The target was cellulose synthase operon protein D from Enterobacteriaceae. Its binding site combined helix and strand residues with the adjoining loops, placing a hydrophobic patch among charged side chains.

Target sequence: MNDAQLLKYFQSQQTQPGWFSLLHIMIESMVANAGEEESRQFLVQMGDTLAGRFPLPVARTVGELETQINGRLAIFNWGYIDIEASETAMLIRHMALPVPGEEAQQASWNNAFSAVLEGVYARWIRDQGGKPHVSLWRESSPSTTVVHFRYQISR

Starting antibody Fv: VH: QVQLVQSGAEVKKPGASVKVSCKASGYTFTDRNMHWVRQAPGQGLEWIGYIDRDDGKAYYNQKFKNRVTMTRDTSTSTAYMELSRLRSEDTAVYYCARQGSTLFPGGGDLDIWGQGTTLTVSS VL: DIQMTQSPSSLSASVGDRVTITCKASQSITSGSYKRLNWYQQKPGKAPKLLIYAASYLESGVPSRFSGSGSGTDFTLTISPVQAEDFATYYCQQEYSKPLTFGAGTKLELK

The predicted pose of the binder on its target:
């Protein structure tokens, strides 16, 4: 069993054909009807709402926060993260993102799903005591299955 | 095993100064803020200030500003609190206490305490 | 400064009783869902010991007979059932703003 076959197997477990396809069509229809920026704002709000329904326990350290987030992501089967923290920022690296099998759809999906995740992480961090006016944003997308988010820590 | 061990009891006259030490072990000293709290005989707890883990800057309760200096020596994992111009009302037990939370700036859950240092100020 | 008011100042209980101690802050000490209220136990001649952080989370090694609740300005510590080793003084403390402030304490005594 080679690594490529194993990776393909795990990717298929994340993207149930009926539900994932329907979700992707809903997102494409939203963008077609409302445009990209309005759709992004709505998807961020959906992420905020989702996080509110799945609150995290209080975390006292970055390691505890990382563990709590990974517990929720495992339930969703949305991959996993690590957090690199400094005095001024947290870098959240999200790995093993669910992606569509068709390569042509992967970029639009990644944009939409990253918007959902921005809302999720912004809400979870705010609920842990982060300041509500401090932004969280997508910093980079090193691959179709990896997205990096940045949260600026206010002093 | 996490432990904070403080220097021994002190007897001072009014107008003098005292410097109390607090040696940390069992954890990385610069990972946590260090606080100082005092308790006068038969009284409750009073927060004096803390040293920030990142830059070593001290932040004081305004009540003690200009009389208290907090420092640390990261090479010996030791925190210090110096209180000057002592008065009889400074008679108390002085505790160092470690902050448990590290996620965001601020916080004040004091999860590990030193054994206390008794200061008596009398003429 | 945030004033913390504990009540009662003392109470008597027997082993096996359920005891509730209250703590009121002069302003809200909750940031979003984060409740910035801690509880400590202190026995004579000893340093305080953290029991509960974030209003309701038990510190490691603290028995489950201790529980905390509340939000905003009003918080409670409950001990049920009281054991012989629980006769001590209990302090609430806010961490919402500096200076950190403590309640005046509640002494739990054997009836």
């Amino acid at each position: 069993m080679n690594d490529a076959q194993l990776l393909k197997y795990f990717q298929s477990q994340q993207t149930q054909p009926g539900w994932f396809s329907l979700l992707h069509i809903m997102i494409e229809s939203m963008v077609a009807n409302a445009g990209e920026e309005e759709s992004r704002q709505f998807l961020v709000q959906m992420g905020d709402t989702l996080a509110g329904r799945f609150p995290l326990p209080v975390a006292r350290t970055v390691g505890e926060l990382e563990t709590q987030i990974n517990g929720r992501l495992a339930i969703f089967n949305w991959g996993y993260i690590d957090i690199e923290a400094s005095e001024t920022a947290m870098l959240i690296r999200h790995m093993a993102l669910p992606v569509p099998g068709e390569e042509a759809q992967q970029a639009s999906w990644n944009n939409a799903f990253s918007a959902v995740l921005e809302g999720v992480y912004a809400r979870w961090i705010r609920d842990q005591g982060g300041k509500p006016h401090v932004s969280l944003w997508r910093e980079s997308s090193p691959s179709t299955t990896v997205v990096h988010f940045r949260y600026q820590i206010s002093r | 095993q996490v432990q904070l061990v403080q220097s021994g009891a002190e007897v001072k006259k009014p107008g003098a100064s005292v410097k109390v030490s607090c040696k940390a072990s069992g954890y990385t000293f610069t990972d946590r803020n260090m606080h100082w709290v005092r308790q006068a005989p038969g009284q409750g707890l009073e927060w004096i200030g803390y040293i920030d883990r990142d830059d070593g800057k001290a932040y004081y309760n305004q009540k003690f500003k200009n009389r208290v200096t907090m420092t640390r020596d990261t090479s010996t994992s030791t925190a210090y609190m110096e209180l000057s111009r002592l008065r009889s009302e400074d008679t108390a037990v002085y505790y160092c206490a470690r902050q448990g939370s590290t996620l965001f700036p601020g916080g004040g859950d004091l999860d590990i305490w030193g054994q206390g240092t008794t200061l008596t100020v009398s003429s | 400064d945030i004033q913390m008011t504990q009540s009662p100042s003392s109470l008597s209980a027997s082993v096996g009783d359920r005891v509730t101690i209250t703590c009121k802050a002069s302003q809200s000490i909750t940031s979003g869902s984060y409740k910035r209220l801690n509880w400590y136990q202190q026995k004579p001649g000893k340093a305080p010991k953290l029991l509960i952080y974030a209003a309701s989370y038990l510190e490691s090694g603290v028995p489950s007979r201790f529980s905390g609740s509340g939000s905003g300005t009003d918080f409670t510590l409950t001990i049920s059932p009281v054991q012989a080793e629980d006769f001590a003084t209990y302090y609430c403390q806010q961490e919402y703003s500096k200076p950190l402030t403590f309640g005046a304490g509640t002494k739990l005594e054997l009836k």

The structures were computed rather than measured, so every effect on binding described here is a prediction. Residues are numbered sequentially along each chain, not by an antibody scheme, and binder residues are marked VH or VL.

In the starting model, VH Leu103 and Phe104 of CDR-H3 covered the hydrophobic patch, which included target Val62, Leu65, Met90 and Ile125. Both chains surrounded target Arg60, CDR-L1 lay along target Asp127 to Gly129, and CDR-H2 faced target Glu87 and Arg155. Each trial mutated the best design so far, called the reference, and was compared with it.

Trial 1 made VL Y96R in CDR-L3, where the tyrosine had no steady contact with the target. The variant came out about level in the prediction, and the starting design remained the reference. The arginine found no lasting partner either, which probably explains why exchanging an aromatic ring for a positive charge mattered so little.

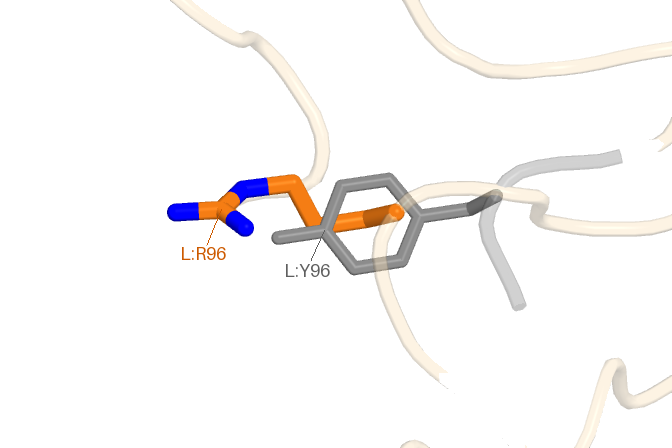
VL Y96R is shown with the old side chain in gray and the new one in orange; target residues, blue in close-ups, are too distant to appear here. Dashes in these pictures mark polar contacts in a single prediction; the discussion ignores those that don't recur across predictions.

Trial 2 introduced VH D52N in CDR-H2, neutralizing an aspartate that formed a salt bridge with target Arg155. Predicted binding was essentially unchanged, and the mutation was not kept. The asparagine made no persistent contact, while elsewhere VL Tyr57 gained packing against target Pro57. The lost salt bridge seemed to contribute little, perhaps because the cost of pulling its charges out of water offset their attraction.

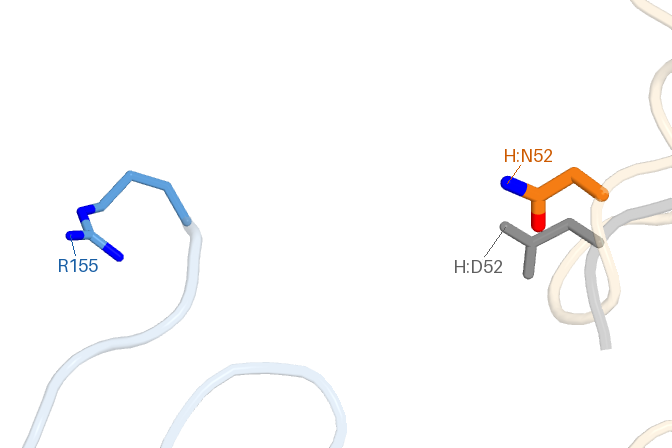
VH D52N is shown with target Arg155.

In trial 3, VL Y53W enlarged a framework tyrosine that rested against target Arg60. This design came out behind in the prediction and was dropped. It could not be placed reliably on the target, so its contacts were unknown. One possibility is that the broader indole ring did not fit among the residues enclosing the arginine.

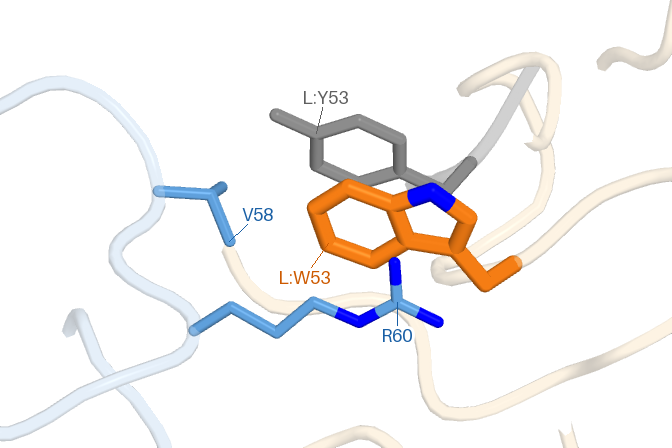
VL Y53W is shown with target Val58 and Arg60.

Trial 4 tested VH S101M in CDR-H3, at a serine that also lay against target Arg60. The prediction put the variant far behind the reference, and the serine stayed. No dependable bound arrangement emerged. Methionine is much longer than serine and cannot donate a side-chain hydrogen bond, so it may have been poorly suited to this close, polar setting.

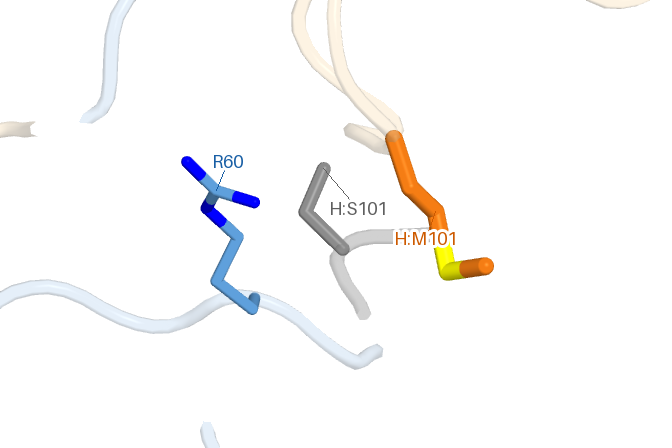
VH S101M is shown with target Arg60.

Trial 5 made VH L103Q in CDR-H3. The leucine packed against target Ala59, Thr61, Val62, Leu65 and Met90, and its backbone hydrogen-bonded to that of target Arg60. Glutamine came out far behind in the prediction and was discarded. The modeled complex was too uncertain to interpret, but a polar amide would be expected to lose water on this largely nonpolar surface without finding good replacement hydrogen bonds.

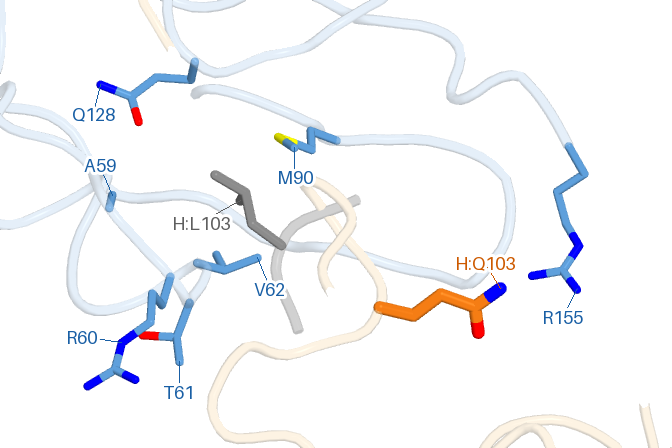
VH L103Q, laid onto the reference pose, is shown with target Ala59, Arg60, Thr61, Val62, Met90, Gln128 and Arg155.

In trial 6, VL Y53K replaced the framework tyrosine beside target Arg60 with a flexible, positively charged side chain. The variant fell far behind in the prediction, leaving the reference as it was. Its position on the target was unresolved. Repulsion between lysine and arginine was a plausible cause, and together with the tryptophan result this suggested that both the size and the chemistry of tyrosine suited the position.

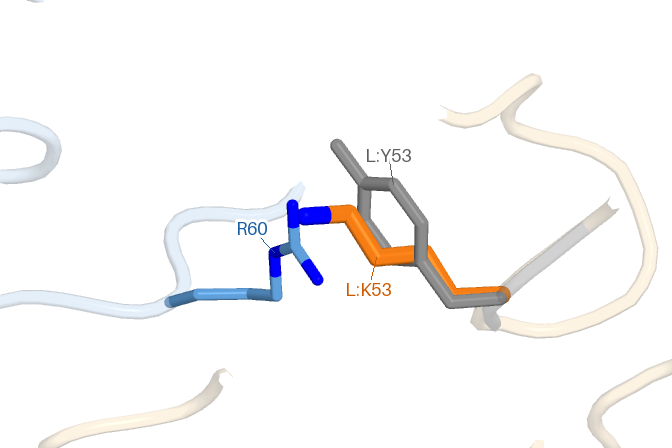
VL Y53K, laid onto the reference pose, is shown with target Arg60.

Trial 7 introduced VL R36F in CDR-L1, where the arginine only grazed target Gly129. This design came out far ahead in the prediction and became the reference. The phenylalanine packed against Gly129, and other contacts shifted. VH Leu103 gained target Gln128 and lost Ala59, VL Tyr34 reached target Asp127, and VL Ser33 now hydrogen-bonded to Asp127 through its own backbone instead of bonding to the target's backbone. Glycine leaves the main chain exposed, and a flat ring probably covered that surface better than a flexible, charged side chain, although the adjustments around it may also have contributed.

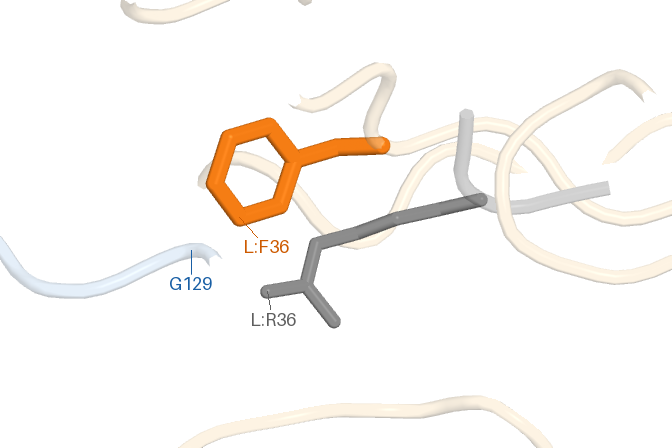
VL R36F is shown with target Gly129.

Trial 8 tested VL S33H in CDR-L1, at the serine that touched target Asp127 and bonded to it through the backbone. In the prediction, histidine came out behind, and it was not retained. It preserved both interactions and added a further hydrogen bond to Asp127, so the contacts did not explain the result.

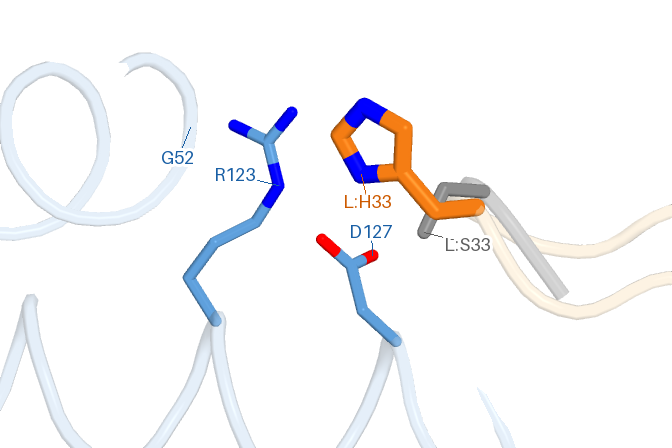
VL S33H is shown with target Gly52, Arg123 and Asp127.

Trial 9 made VL S33D, putting a negative charge in place of the same serine next to target Asp127. This variant also finished behind in the prediction and was set aside. The aspartate kept the serine's contacts and formed a salt bridge with target Arg123, but sat close to the like charge of Asp127. VL Tyr34 lost its contact with Asp127, while VH Leu103 regained target Ala59. Repulsion may have outweighed the new bridge, and both substitutions were consistent with a preference for a small, neutral residue.

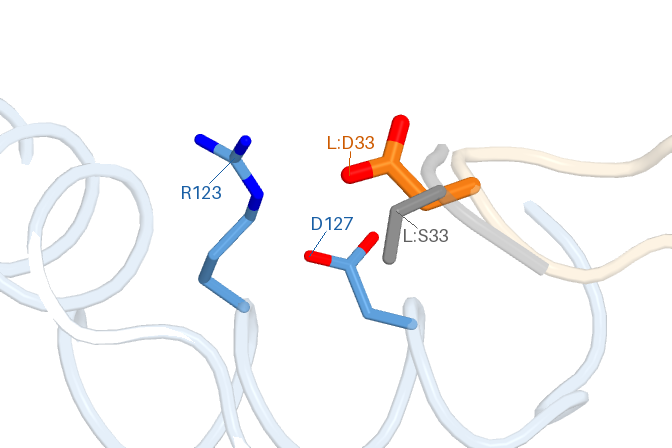
VL S33D is shown with target Arg123 and Asp127.

In trial 10, VH G106D added a negative charge to CDR-H3 at a glycine with no consistent target contact. The prediction placed this design ahead, and it became the reference, carrying VL R36F with it. The aspartate formed a salt bridge with target Lys131. The gain probably came from pairing with a nearby positive charge while leaving the existing contacts intact.

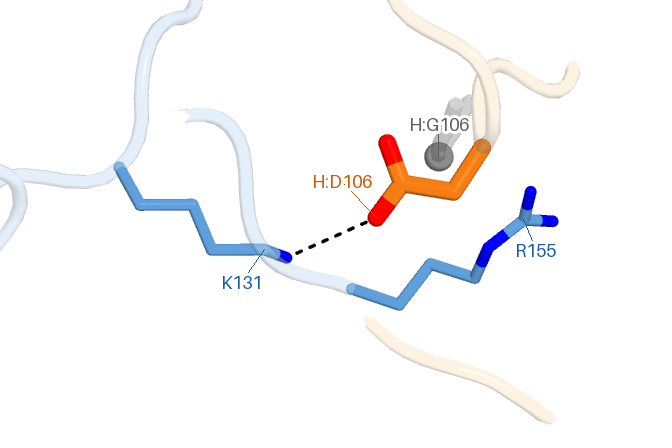
VH G106D is shown with target Lys131 and Arg155.

Trial 11 repeated VL Y96R on the updated reference, in which the CDR-L3 tyrosine still lacked a stable contact. The two designs came out roughly even in the prediction, and the tyrosine was kept. Arginine again engaged nothing steadily, suggesting that this position lay outside the working interface.

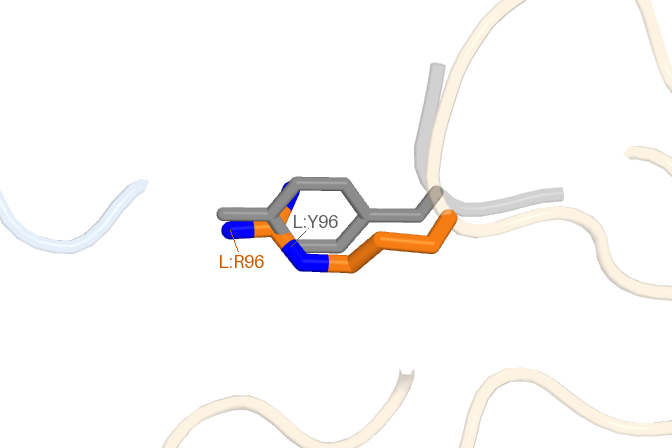
VL Y96R is shown with no target residue near enough to be drawn.

Trial 12 introduced VH D55P in CDR-H2, removing an aspartate near the like charge of target Glu87. The prediction showed no clear difference, so the reference stood. Proline had no steady contact of its own, but VH Arg53 gained a salt bridge with Glu87. The charges looked better matched, and the contacts left the lack of benefit unexplained.

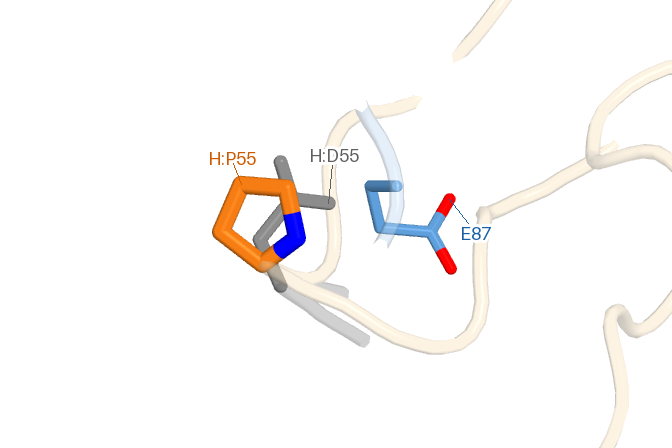
VH D55P is shown with target Glu87.

Trial 13 tested VL Y34W in CDR-L1, where the tyrosine lay across target Val58, Asp127, Gln128 and Gly129. Tryptophan came out far behind in the prediction and was not carried forward. It touched the same residues, and VL Phe36 gained contact with target Lys131. However, VH Ser101 no longer packed against target Arg60, VL Ala54 lost target Val58, and VL Tyr57 lost its hydrogen bond to the Val58 backbone. The larger ring appeared to hold its place by displacing other parts of the interface.

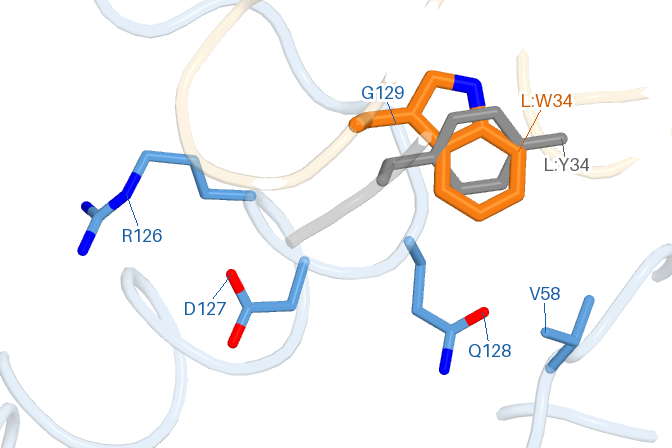
VL Y34W is shown with target Val58, Arg126, Asp127, Gln128 and Gly129.

In trial 14, VH D52E lengthened the CDR-H2 aspartate that paired with target Arg155 and now also lay near target Glu87. The variant ran about level with the reference in the prediction and was not adopted. Glutamate remained close to Glu87 but lost the salt bridge. As with asparagine, the result implied that this bridge was dispensable.

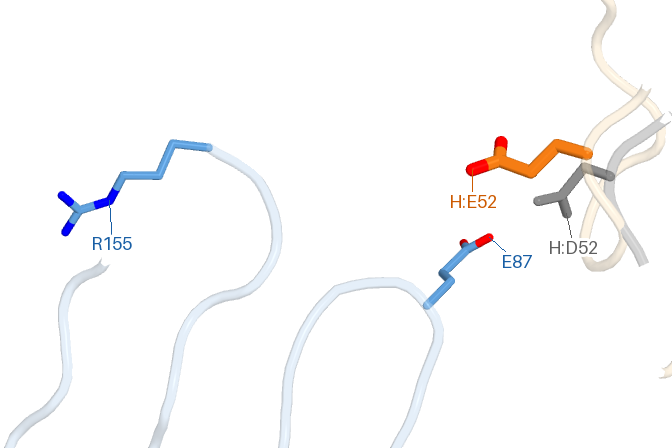
VH D52E is shown with target Glu87 and Arg155.

Trial 15 made VH L103F in CDR-H3. The leucine contacted target Val62, Leu65, Met90 and Gln128 and shared a backbone hydrogen bond with target Arg60. The prediction left this variant far behind, and leucine was retained. Phenylalanine touched target Ala59, Arg60, Thr61, Val62, Met90 and Gln128, but lost Leu65 and the backbone bond. VH Ser101 lost its hydrogen bond and packing with Arg60, and VH Phe104 lost Met90, although VL Phe36 picked up target Lys131. The bulky ring probably unseated the loop, suggesting that shape mattered here as well as hydrophobicity.

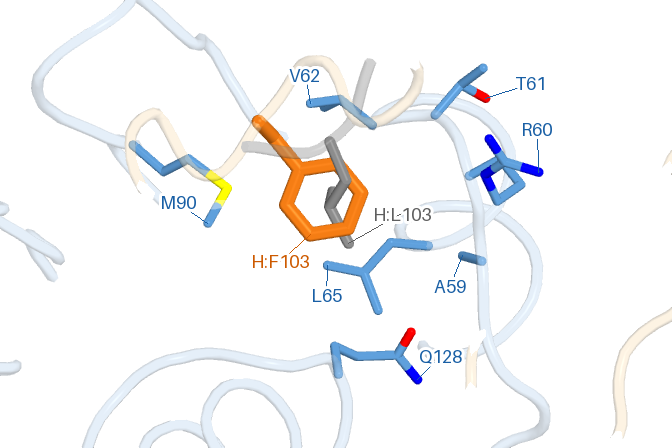
VH L103F is shown with target Ala59, Arg60, Thr61, Val62, Leu65, Met90 and Gln128.

Trial 16 introduced VH G100L at a CDR-H3 glycine in marginal contact with target Arg60. It came out behind in the prediction and was dropped. The leucine packed against Arg60, but VH Ser101 lost its packing there and VH Asp109 lost its salt bridge to the same arginine. The added bulk likely displaced interactions worth more than the one it supplied.

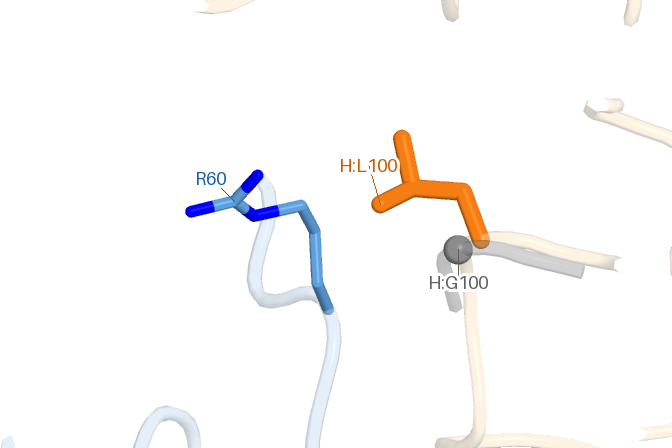
VH G100L is shown with target Arg60.

The best design overall was that of trial 10, combining VL R36F and VH G106D. It came out far ahead of the starting design in the prediction, and its interface was modeled with confidence.

Final sequence: VH: QVQLVQSGAEVKKPGASVKVSCKASGYTFTDRNMHWVRQAPGQGLEWIGYIDRDDGKAYYNQKFKNRVTMTRDTSTSTAYMELSRLRSEDTAVYYCARQGSTLFPDGGDLDIWGQGTTLTVSS VL: DIQMTQSPSSLSASVGDRVTITCKASQSITSGSYKFLNWYQQKPGKAPKLLIYAASYLESGVPSRFSGSGSGTDFTLTISPVQAEDFATYYCQQEYSKPLTFGAGTKLELK

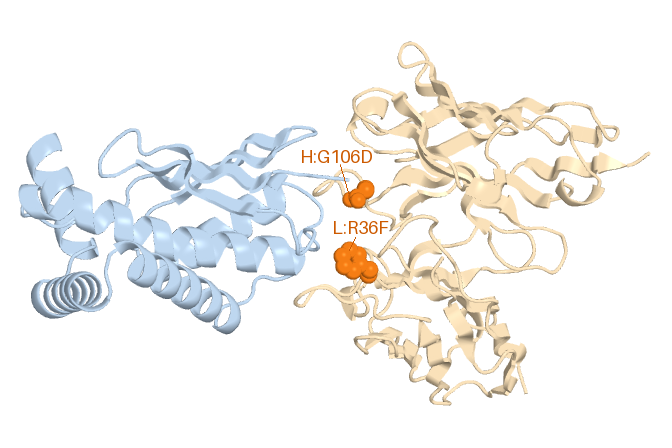
The final complex is shown with the target in pale blue, the binder in pale orange, and the side chains of VL R36F and VH G106D as orange spheres.

Taken together, the predictions favored a binder with a closely fitted hydrophobic CDR-H3. VH Leu103 suited the patch around target Val62, Leu65 and Met90, accompanied by VH Phe104, which was never varied. Around target Arg60, they favored small residues at VH 100 and 101 and tyrosine at VL 53, alongside the hydrogen bonds of VH Thr102 and the salt bridges of VH Asp109 and VL Glu59. Along target Asp127 to Lys131, they favored a small, neutral residue at VL 33, tyrosine at VL 34, phenylalanine at VL 36 and an acidic side chain at VH 106.

The mutations tried at VH 52, VH 55 and VL 96 made little predicted difference. The changes to avoid were a polar or bulkier residue at VH 103, tryptophan in place of the tyrosines at VL 34 and 53, added bulk or positive charge beside target Arg60, and a larger or acidic residue at VL 33. In these models, a new contact did not pay when it came at the expense of the network around target Arg60.